User: Which surface of the target does this minibinder cover? The target is a Staphylococcus protein annotated as genomic island nu Sa alpha2.

Target: MLEDKNDIRLLYQSVQELASEMGQNQLNTKTVSLIFLEMDLKYSIFEEVQANFLKYIAHKNSDEIIYSDLVEIINSALPTDRELSSLIINQIIVGFANNYYPILKETASNIISEEGHTIYKHFNPKNLDD

Starting binder: SEQEKLKAAFNQINRLINKYNVTVSPALIKRILEEKDDKKKDELLDLYDEALKEHQKIMKRVEELEKDPNATVEQVKKLIEKEKKLIKKVEN

Predicted structure:
Amino acid sequence: MLEDKNDIRLLYQSVQELASEMGQNQLNTKTVSLIFLEMDLKYSIFEEVQANFLKYIAHKNSDEIIYSDLVEIINSALPTDRELSSLIINQIIVGFANNYYPILKETASNIISEEGHTIYKHFNPKNLDD
Amino acid sequence: SEQEKLKAAFNQINRLINKYNVTVSPALIKRILEEKDDKKKDELLDLYDEALKEHQKIMKRVEELEKDPNATVEQVKKLIEKEKKLIKKVEN
């Protein structure tokens, strides 16, 4: 039944409704595979990032996790003609922290805090008490 | 009919692929992260890498057969048996 486009639309809508109920928003990804789907990234790219995150963190404590290393892992998995914005990259990292790799939660918290502050300043420039 | 058997075989291999992606692989990831002995952890990481490569080959082959008008039930059944063996290997 998932071969009918309207059934696929209902499935996608159902996933979005569940993600929203779980608290997903622009800053806090609750369903990381949905980001890959929305960005039209192949399943093999999701698998490469998942695997390389696992290898990266397997012997580390949370204080040894470096944000730029996670960014490099994501960028290395992308096709050479494909780039993702820092917002999308951050959504992926936050999503993996929530879905697979709790060790990334401190990094995810820092991302959410920094992005929330940046977005607020961008839309409210007269309140520049950073 | 042969067409019905082929469709049933594709449904079966896709169910096994979904089981691997949703259940089997995440369970192995959890085993790796929970393992405290670095040597055993590295052995599980090696298993994860080898299993992922084989699983990816199977998924790619299924995708090719789904587009092939000459695909046969026996071709898909061979992939079903490979994926079943892979799942058993990972779960053990």
């Amino acid at each position: 039944m998932l071969e009918d486009k309207n059934d696929i639309r209902l499935l996608y809508q159902s996933v979005q409704e569940l993600a929203s109920e779980m608290g997903q928003n622009q800053l806090n990804t609750k369903t990381v595979s949905l980001i890959f789907l929305e960005m039209d990234l192949k399943y093999s790219i999701f698998e490469e990032v998942q695997a390389n995150f696992l290898k990266y963190i397997a012997h580390k404590n949370s204080d040894e996790i470096i944000y730029s290393d996670l960014v490099e892992i994501i960028n290395s998995a992308l096709p050479t003609d494909r780039e993702l914005s820092s917002l999308i990259i951050n959504q992926i990292i936050v999503g993996f922290a929530n879905n697979y790799y709790p060790i990334l939660k401190e990094t995810a918290s820092n991302i959410i805090s920094e992005e929330g502050h940046t977005i607020y300043k961008h839309f409210n420039p007269k309140n520049l008490d950073d | 009919s042969e067409q019905e058997k082929l469709k049933a075989a594709f449904n079966q291999i896709n169910r096994l692929i979904n089981k691997y992606n949703v259940t089997v692989s995440p369970a192995l990831i959890k085993r790796i992260l929970e393992e405290k002995d670095d040597k055993k952890k590295d052995e599980l990481l090696d298993l994860y890498d080898e299993a992922l490569k084989e699983h990816q080959k199977i998924m790619k082959r299924v995708e090719e057969l789904e587009k092939d008008p000459n695909a046969t039930v026996e071709q898909v059944k061979k992939l079903i048996e490979k994926e079943k063996k892979l799942i058993k290997k990972v779960e053990n």

Reply: Two binder helices cover a mostly helical stretch from the target's Tyr43 to His59, plus its loop residue Tyr101 and neighbouring Tyr100. All structures and outcomes here are computed predictions, untested by experiment.

User: The binder's Leu52 rests against the target's Glu47. Would skipping L52F mean missing a better binder?

Reply: No, predicted binding declines. Phenylalanine touches the target's Glu47 and Ala51, but binder Pro26 leaves target Tyr100. The bulkier ring may shift the fit.

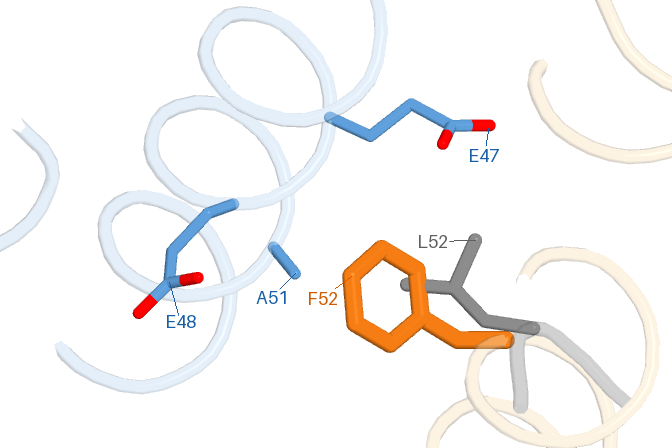
L52F near target Glu47, Glu48 and Ala51, with the old side chain gray, the new one orange and target residues blue. Here and below, any dashes link polar atoms that lie close in one sampled model; the text counts only contacts that most of the models share.

User: Binder Met59 leans on target Tyr43. Is M59R stronger or weaker?

Reply: Stronger in the predictions, so it becomes the best design so far. Arginine keeps that contact and forms a salt bridge with target Glu47, the likely source of the gain. Binder Asp38 also gains a hydrogen bond to target His59.

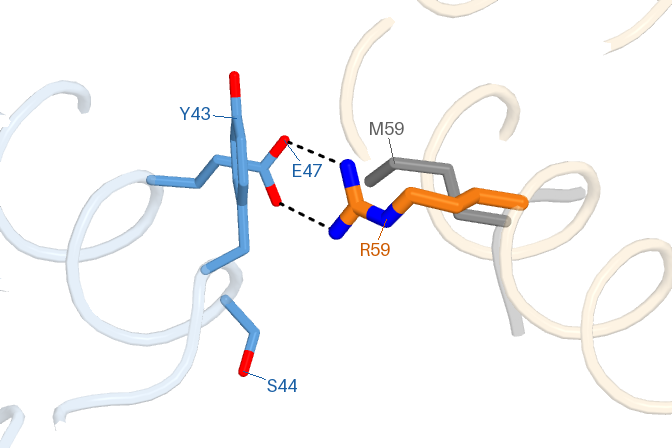
M59R with target Tyr43, Ser44 and Glu47.

User: The binder's Leu45 touches the target's Leu54 and Ala58, its Tyr48 touches target Ala51 and Leu54, and its Leu52 touches target Glu47. Does L45D/Y48M/L52A strengthen the hold?

Reply: No, predicted binding gets far weaker, with no reliable placement of the binder. Putting a charge against a nonpolar patch while shrinking nearby side chains could be costly, but their effects cannot be separated.

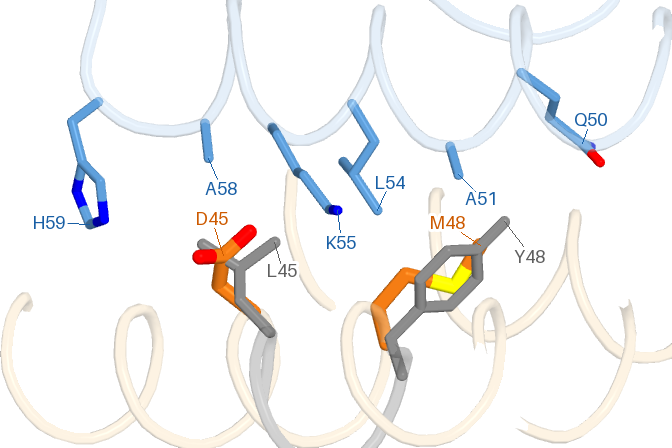
L45D and Y48M near target Ala51, Leu54 and Ala58.

User: Binder Arg59 engages target Tyr43 and Glu47. Is R59L better, worse or the same?

Reply: Worse, as modelled. Leucine makes no lasting target contact, probably lacking both the reach and the charge.

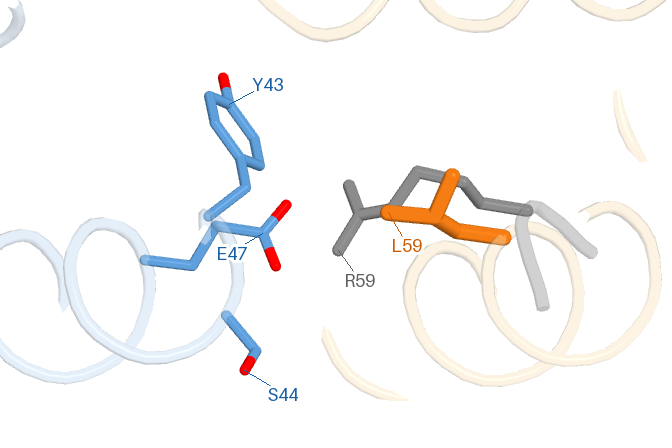
R59L with target Tyr43, Ser44 and Glu47.

User: Binder Ile29 sits against target Gln50, Leu54 and Tyr101. Binder Lys41 touches target Ala58 and His59, hydrogen-bonding to the alanine's backbone. Does I29Y/K41S/R59F, which also replaces the salt-bridging arginine, enhance binding?

Reply: No, it greatly reduces predicted binding, and the binding arrangement becomes uncertain. Three contact sites change together, so none can take the blame alone.

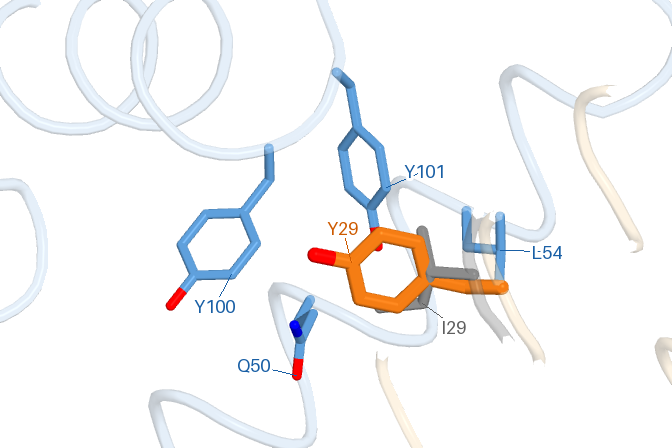
I29Y among target Gln50, Leu54, Tyr100 and Tyr101.

User: The binder's Asn21 and Asp42 hydrogen-bond to target Tyr43 and His59 respectively, and its Arg59 pairs with target Glu47. Tag N21G/D42E/R59G as better, worse or a tie.

Reply: Worse, by prediction. In the binder, Glu42 keeps its bond to target His59 while Asp38 loses its own. Gly21 only grazes target Tyr43, and Gly59 holds nothing. Losing the salt bridge plausibly contributes.

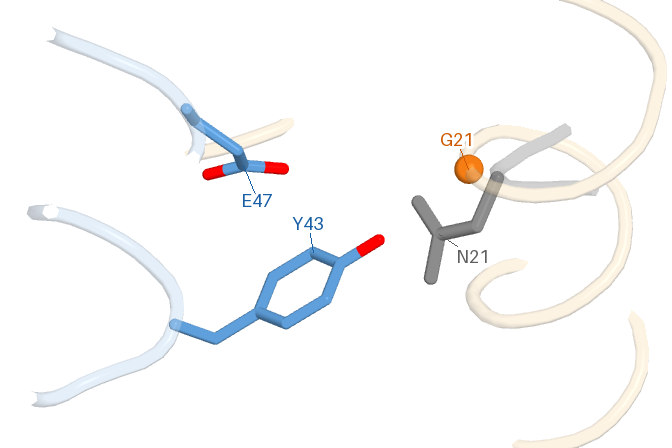
N21G near target Tyr43 and Glu47.

User: The binder's Ala51 has no consistent target contact. Would I miss an improvement by dropping A51G?

Reply: No, it is expected to bind about the same. Glycine makes no steady contact either, so the methyl group seems dispensable. Alanine stays.

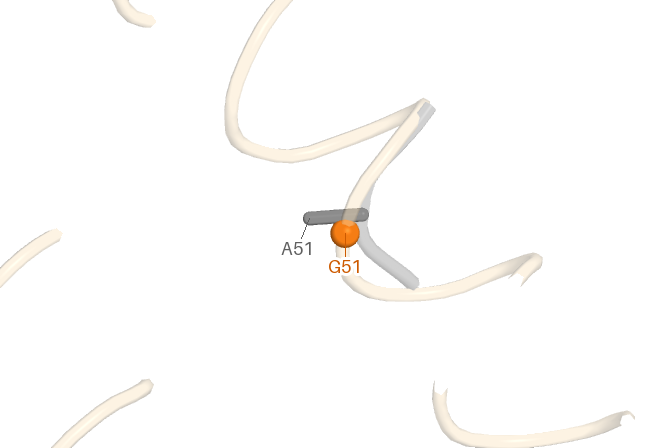
A51G, with no target residue close enough to draw.

User: Binder Lys30 also lacks a steady partner on the target. Is K30A stronger or weaker?

Reply: Neither, it is modelled about on par. Alanine also stays off the target, suggesting this charge adds little. Lysine is retained.

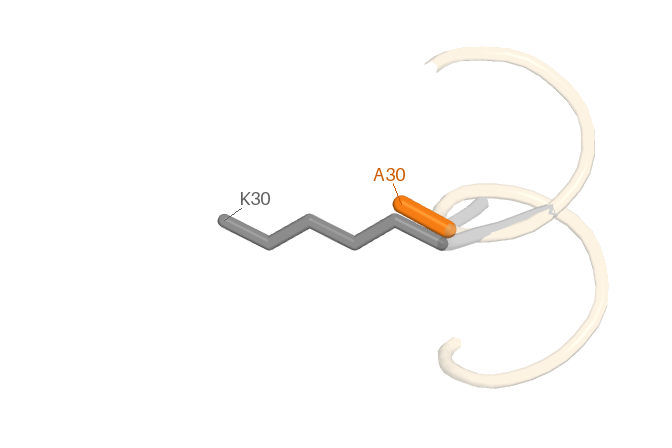
K30A, with no target residue in drawing range.

User: Binder Lys41 bonds to the backbone of target Ala58 and touches target His59. Does K41H tighten the grip?

Reply: No, predicted binding is much weaker. Histidine keeps the backbone bond but loses contact with target His59. Binder Asp38 loses its bond to that residue, and binder Leu33 leaves target Leu54 and Ile57. A short, rigid ring may seat poorly where flexible lysine fits.

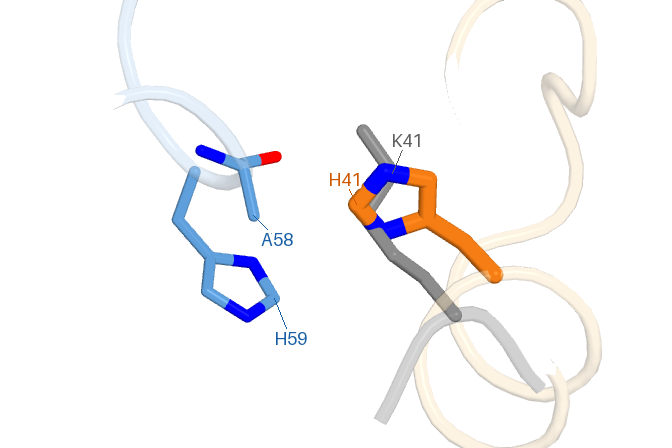
K41H beside target Ala58 and His59.

User: And K41S, replacing that same lysine against target Ala58 and His59: better, worse or the same?

Reply: Far worse in the predictions. Serine loses the backbone bond and only brushes target His59, while binder Leu45 comes off target Ala58. Serine is probably too short.

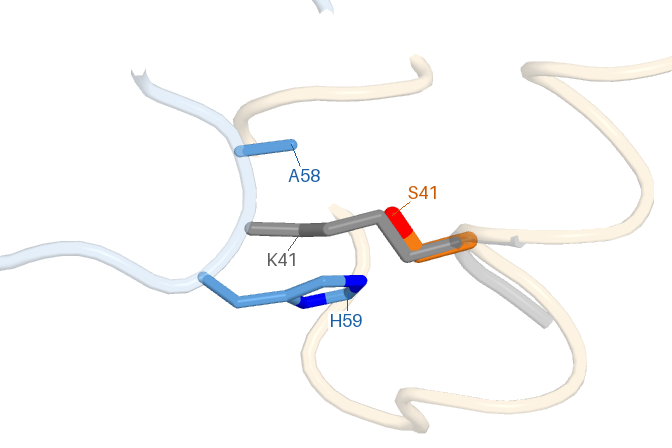
K41S beside target Ala58 and His59.

User: Binder Asn21 bonds to target Tyr43, binder Asp38 to target His59, and binder Arg59 to target Glu47. Does N21A/D38T/R59F enhance binding?

Reply: No, it reduces computed binding. The binder's Ala21 still touches target Tyr43, but its Thr38 scarcely reaches target His59 and its Phe59 has no stable partner. All three polar links vanish, and any could matter.

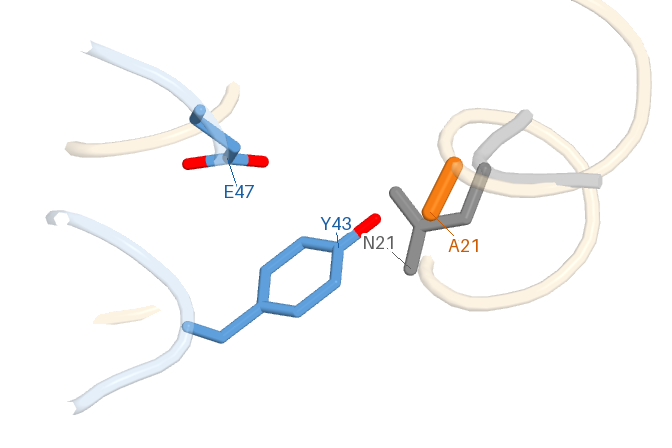
N21A near target Tyr43 and Glu47.

User: The binder's Ile32, Leu33 and Tyr48 all meet target Leu54, with Leu33 also reaching target Ile57 and Tyr101, and Tyr48 target Ala51. Which tag fits I32Q/L33F/Y48W: better, worse or tie?

Reply: Worse, by a large predicted margin, and no trustworthy complex emerges. Added polarity and larger rings may together disrupt the nonpolar fit.

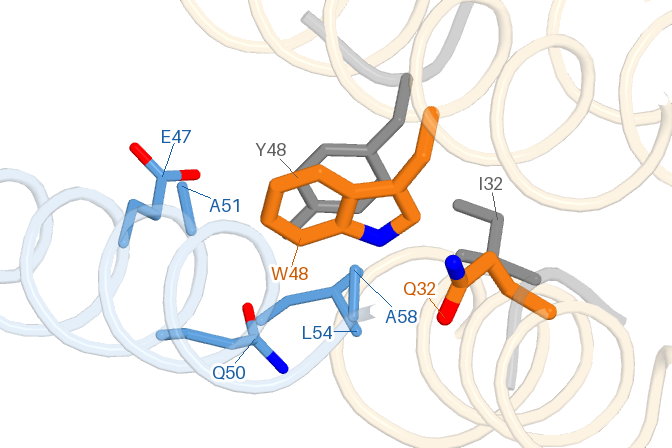
Y48W and I32Q around target Gln50, Ala51 and Leu54.

User: Binder Ser25 makes no lasting target contact. Would leaving out S25R cost me a better binder?

Reply: Yes, keep it: it is predicted to bind better and is now the best design so far. Arginine reaches target Glu47 and forms a salt bridge, so length and positive charge again seem to suit that acid.

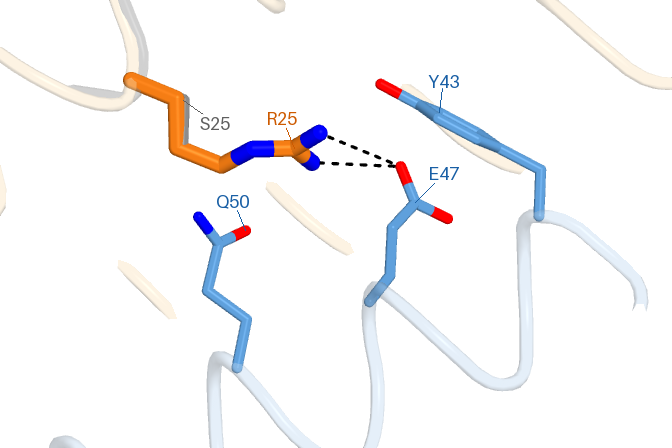
S25R with target Tyr43, Glu47 and Gln50.

User: Binder Ala27 has no regular contact with the target. Is A27G stronger or weaker?

Reply: Neither, the predictions are about level. Glycine also sits off the interface, which probably explains the tie. Alanine remains.

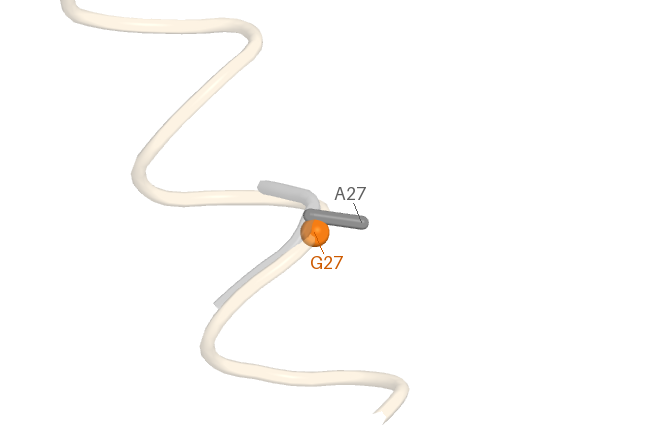
A27G, with no target residue near enough to show.

User: Binder Asn21 bonds to target Tyr43, binder Pro26 touches target Tyr100, and binder Glu54 has no steady contact. Does N21P/P26I/E54I strengthen binding?

Reply: Yes, predicted binding strengthens, and all three substitutions join the best design so far. The binder's Pro21 only skims target Tyr43, its Ile26 lies against target Tyr100, and its Ile54 stays off the interface. The contacts offer no clear explanation, and no single substitution can be credited.

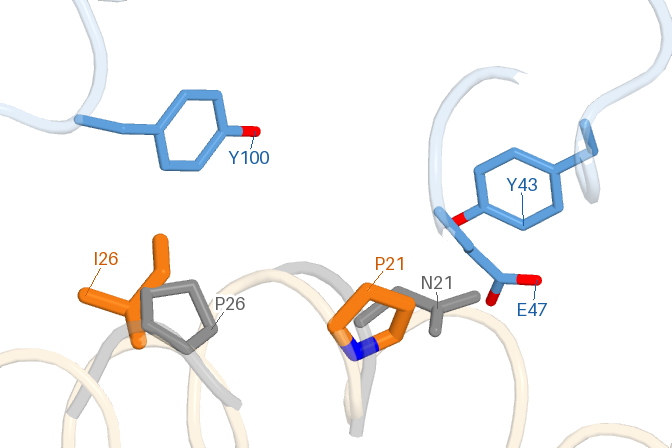
N21P and P26I with target Tyr43, Glu47 and Tyr100.

User: Binder Pro21 grazes target Tyr43, binder Leu33 meets target Leu54, Ile57 and Tyr101, and binder Leu45 meets target Leu54, Lys55 and Ala58. Is P21D/L33M/L45H better, worse or the same?

Reply: Much worse, as computed. Binder Asp21 touches target Tyr43 but lies near the like-charged target Glu47. Binder Met33 loses target Tyr101, binder His45 loses target Ala58, and the salt bridge from binder Asp49 to target Lys55 breaks. Together these probably outweigh new hydrogen bonds from binder Arg25 to target Tyr43 and Gln50.

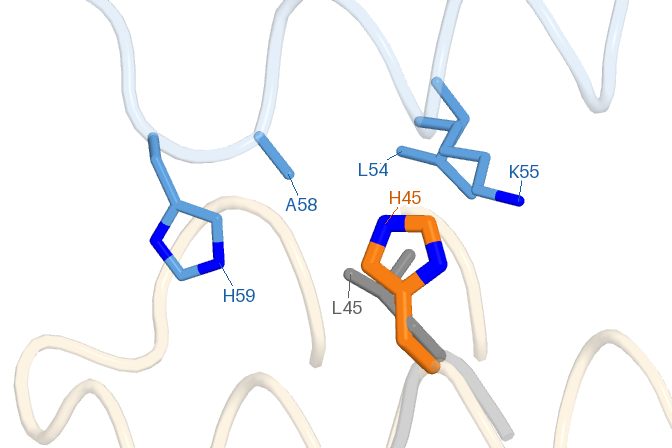
L45H with target Leu54, Lys55, Ala58 and His59.

User: Binder Lys41 still holds target Ala58 and His59. Does K41H enhance binding in this newer design?

Reply: No, predicted binding again falls sharply. This time histidine keeps the lysine's contacts, though binder Asp38 comes away from target His59. The contacts explain little of so large a drop; lysine's charge or flexibility may matter.

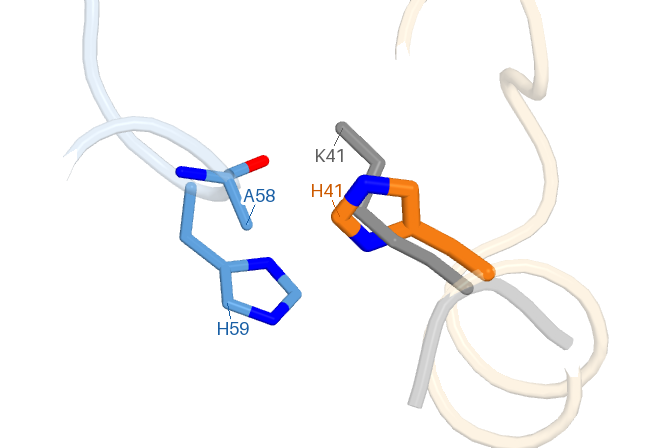
K41H next to target Ala58 and His59.

User: Binder Pro21 hardly touches target Tyr43. Tag P21M: better, worse or tie?

Reply: Worse, according to the predictions. Methionine settles against that tyrosine, and binder Tyr48 gains a hydrogen bond to target Gln50, so contacts do not account for the decline. Proline may favor a useful backbone shape.

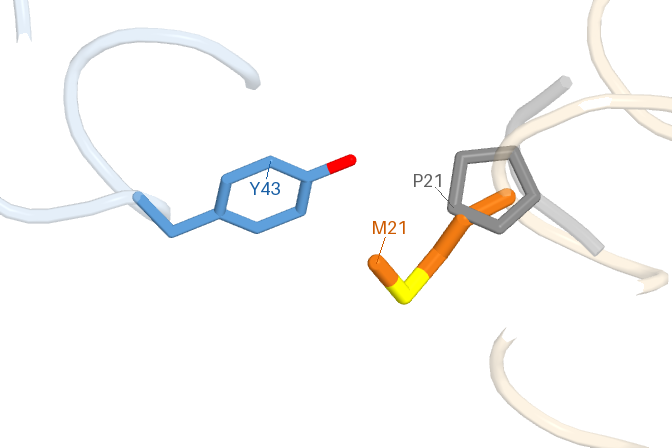
P21M beside target Tyr43.

User: Binder Asp42 hydrogen-bonds to target His59. If I drop D42N, do I miss a better binder?

Reply: No, predicted binding is about the same, so aspartate stays. Asparagine keeps the bond, suggesting the charge is unnecessary. Binder Asp38 loses its bond to target His59 at little apparent cost.

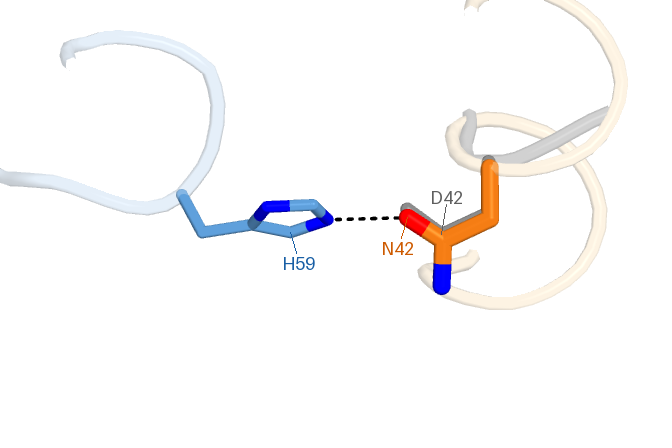
D42N beside target His59.

User: Which design comes out best overall?

Reply: The one carrying N21P/S25R/P26I/E54I/M59R. It is predicted to bind far better than the start, with a confidently modelled interface.

Final binder: SEQEKLKAAFNQINRLINKYPVTVRIALIKRILEEKDDKKKDELLDLYDEALKIHQKIRKRVEELEKDPNATVEQVKKLIEKEKKLIKKVEN

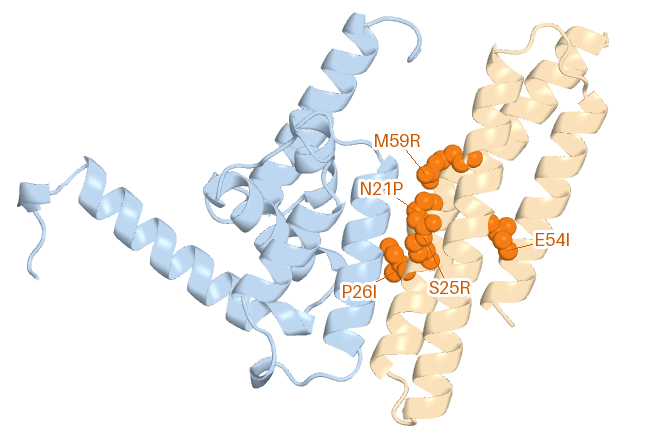
The final complex, with the target pale blue, the binder pale orange and side chains that differ from the start as orange spheres.

User: What does this target want from a binder?

Reply: The predictions favor long, positive side chains around the target's Glu47, supplied by binder Arg25 and Arg59. Each improves predicted binding as a single substitution. Binder Gln56 and Leu52 also meet that acid.

They favor a nonpolar cluster over target Leu54: the binder's Ile29, Ile32, Leu33, Leu45 and Tyr48, with binder Ile26 nearby on target Tyr100. The cluster is only altered in combinations, so its individual requirements remain uncertain.

Near target Ala58 and His59, they strongly favor lysine at binder position 41, while either aspartate or asparagine serves at binder position 42. Binder Asp49 pairs with target Lys55. Proline is preferred over methionine at binder position 21, and binder positions 27, 30 and 51 tolerate the smaller residues tried.

The predictions argue against histidine or serine at binder position 41, phenylalanine at 52, and giving up the arginine at 59. More tentatively, they discourage an acid near target Glu47 and polar or bulkier replacements in the nonpolar cluster.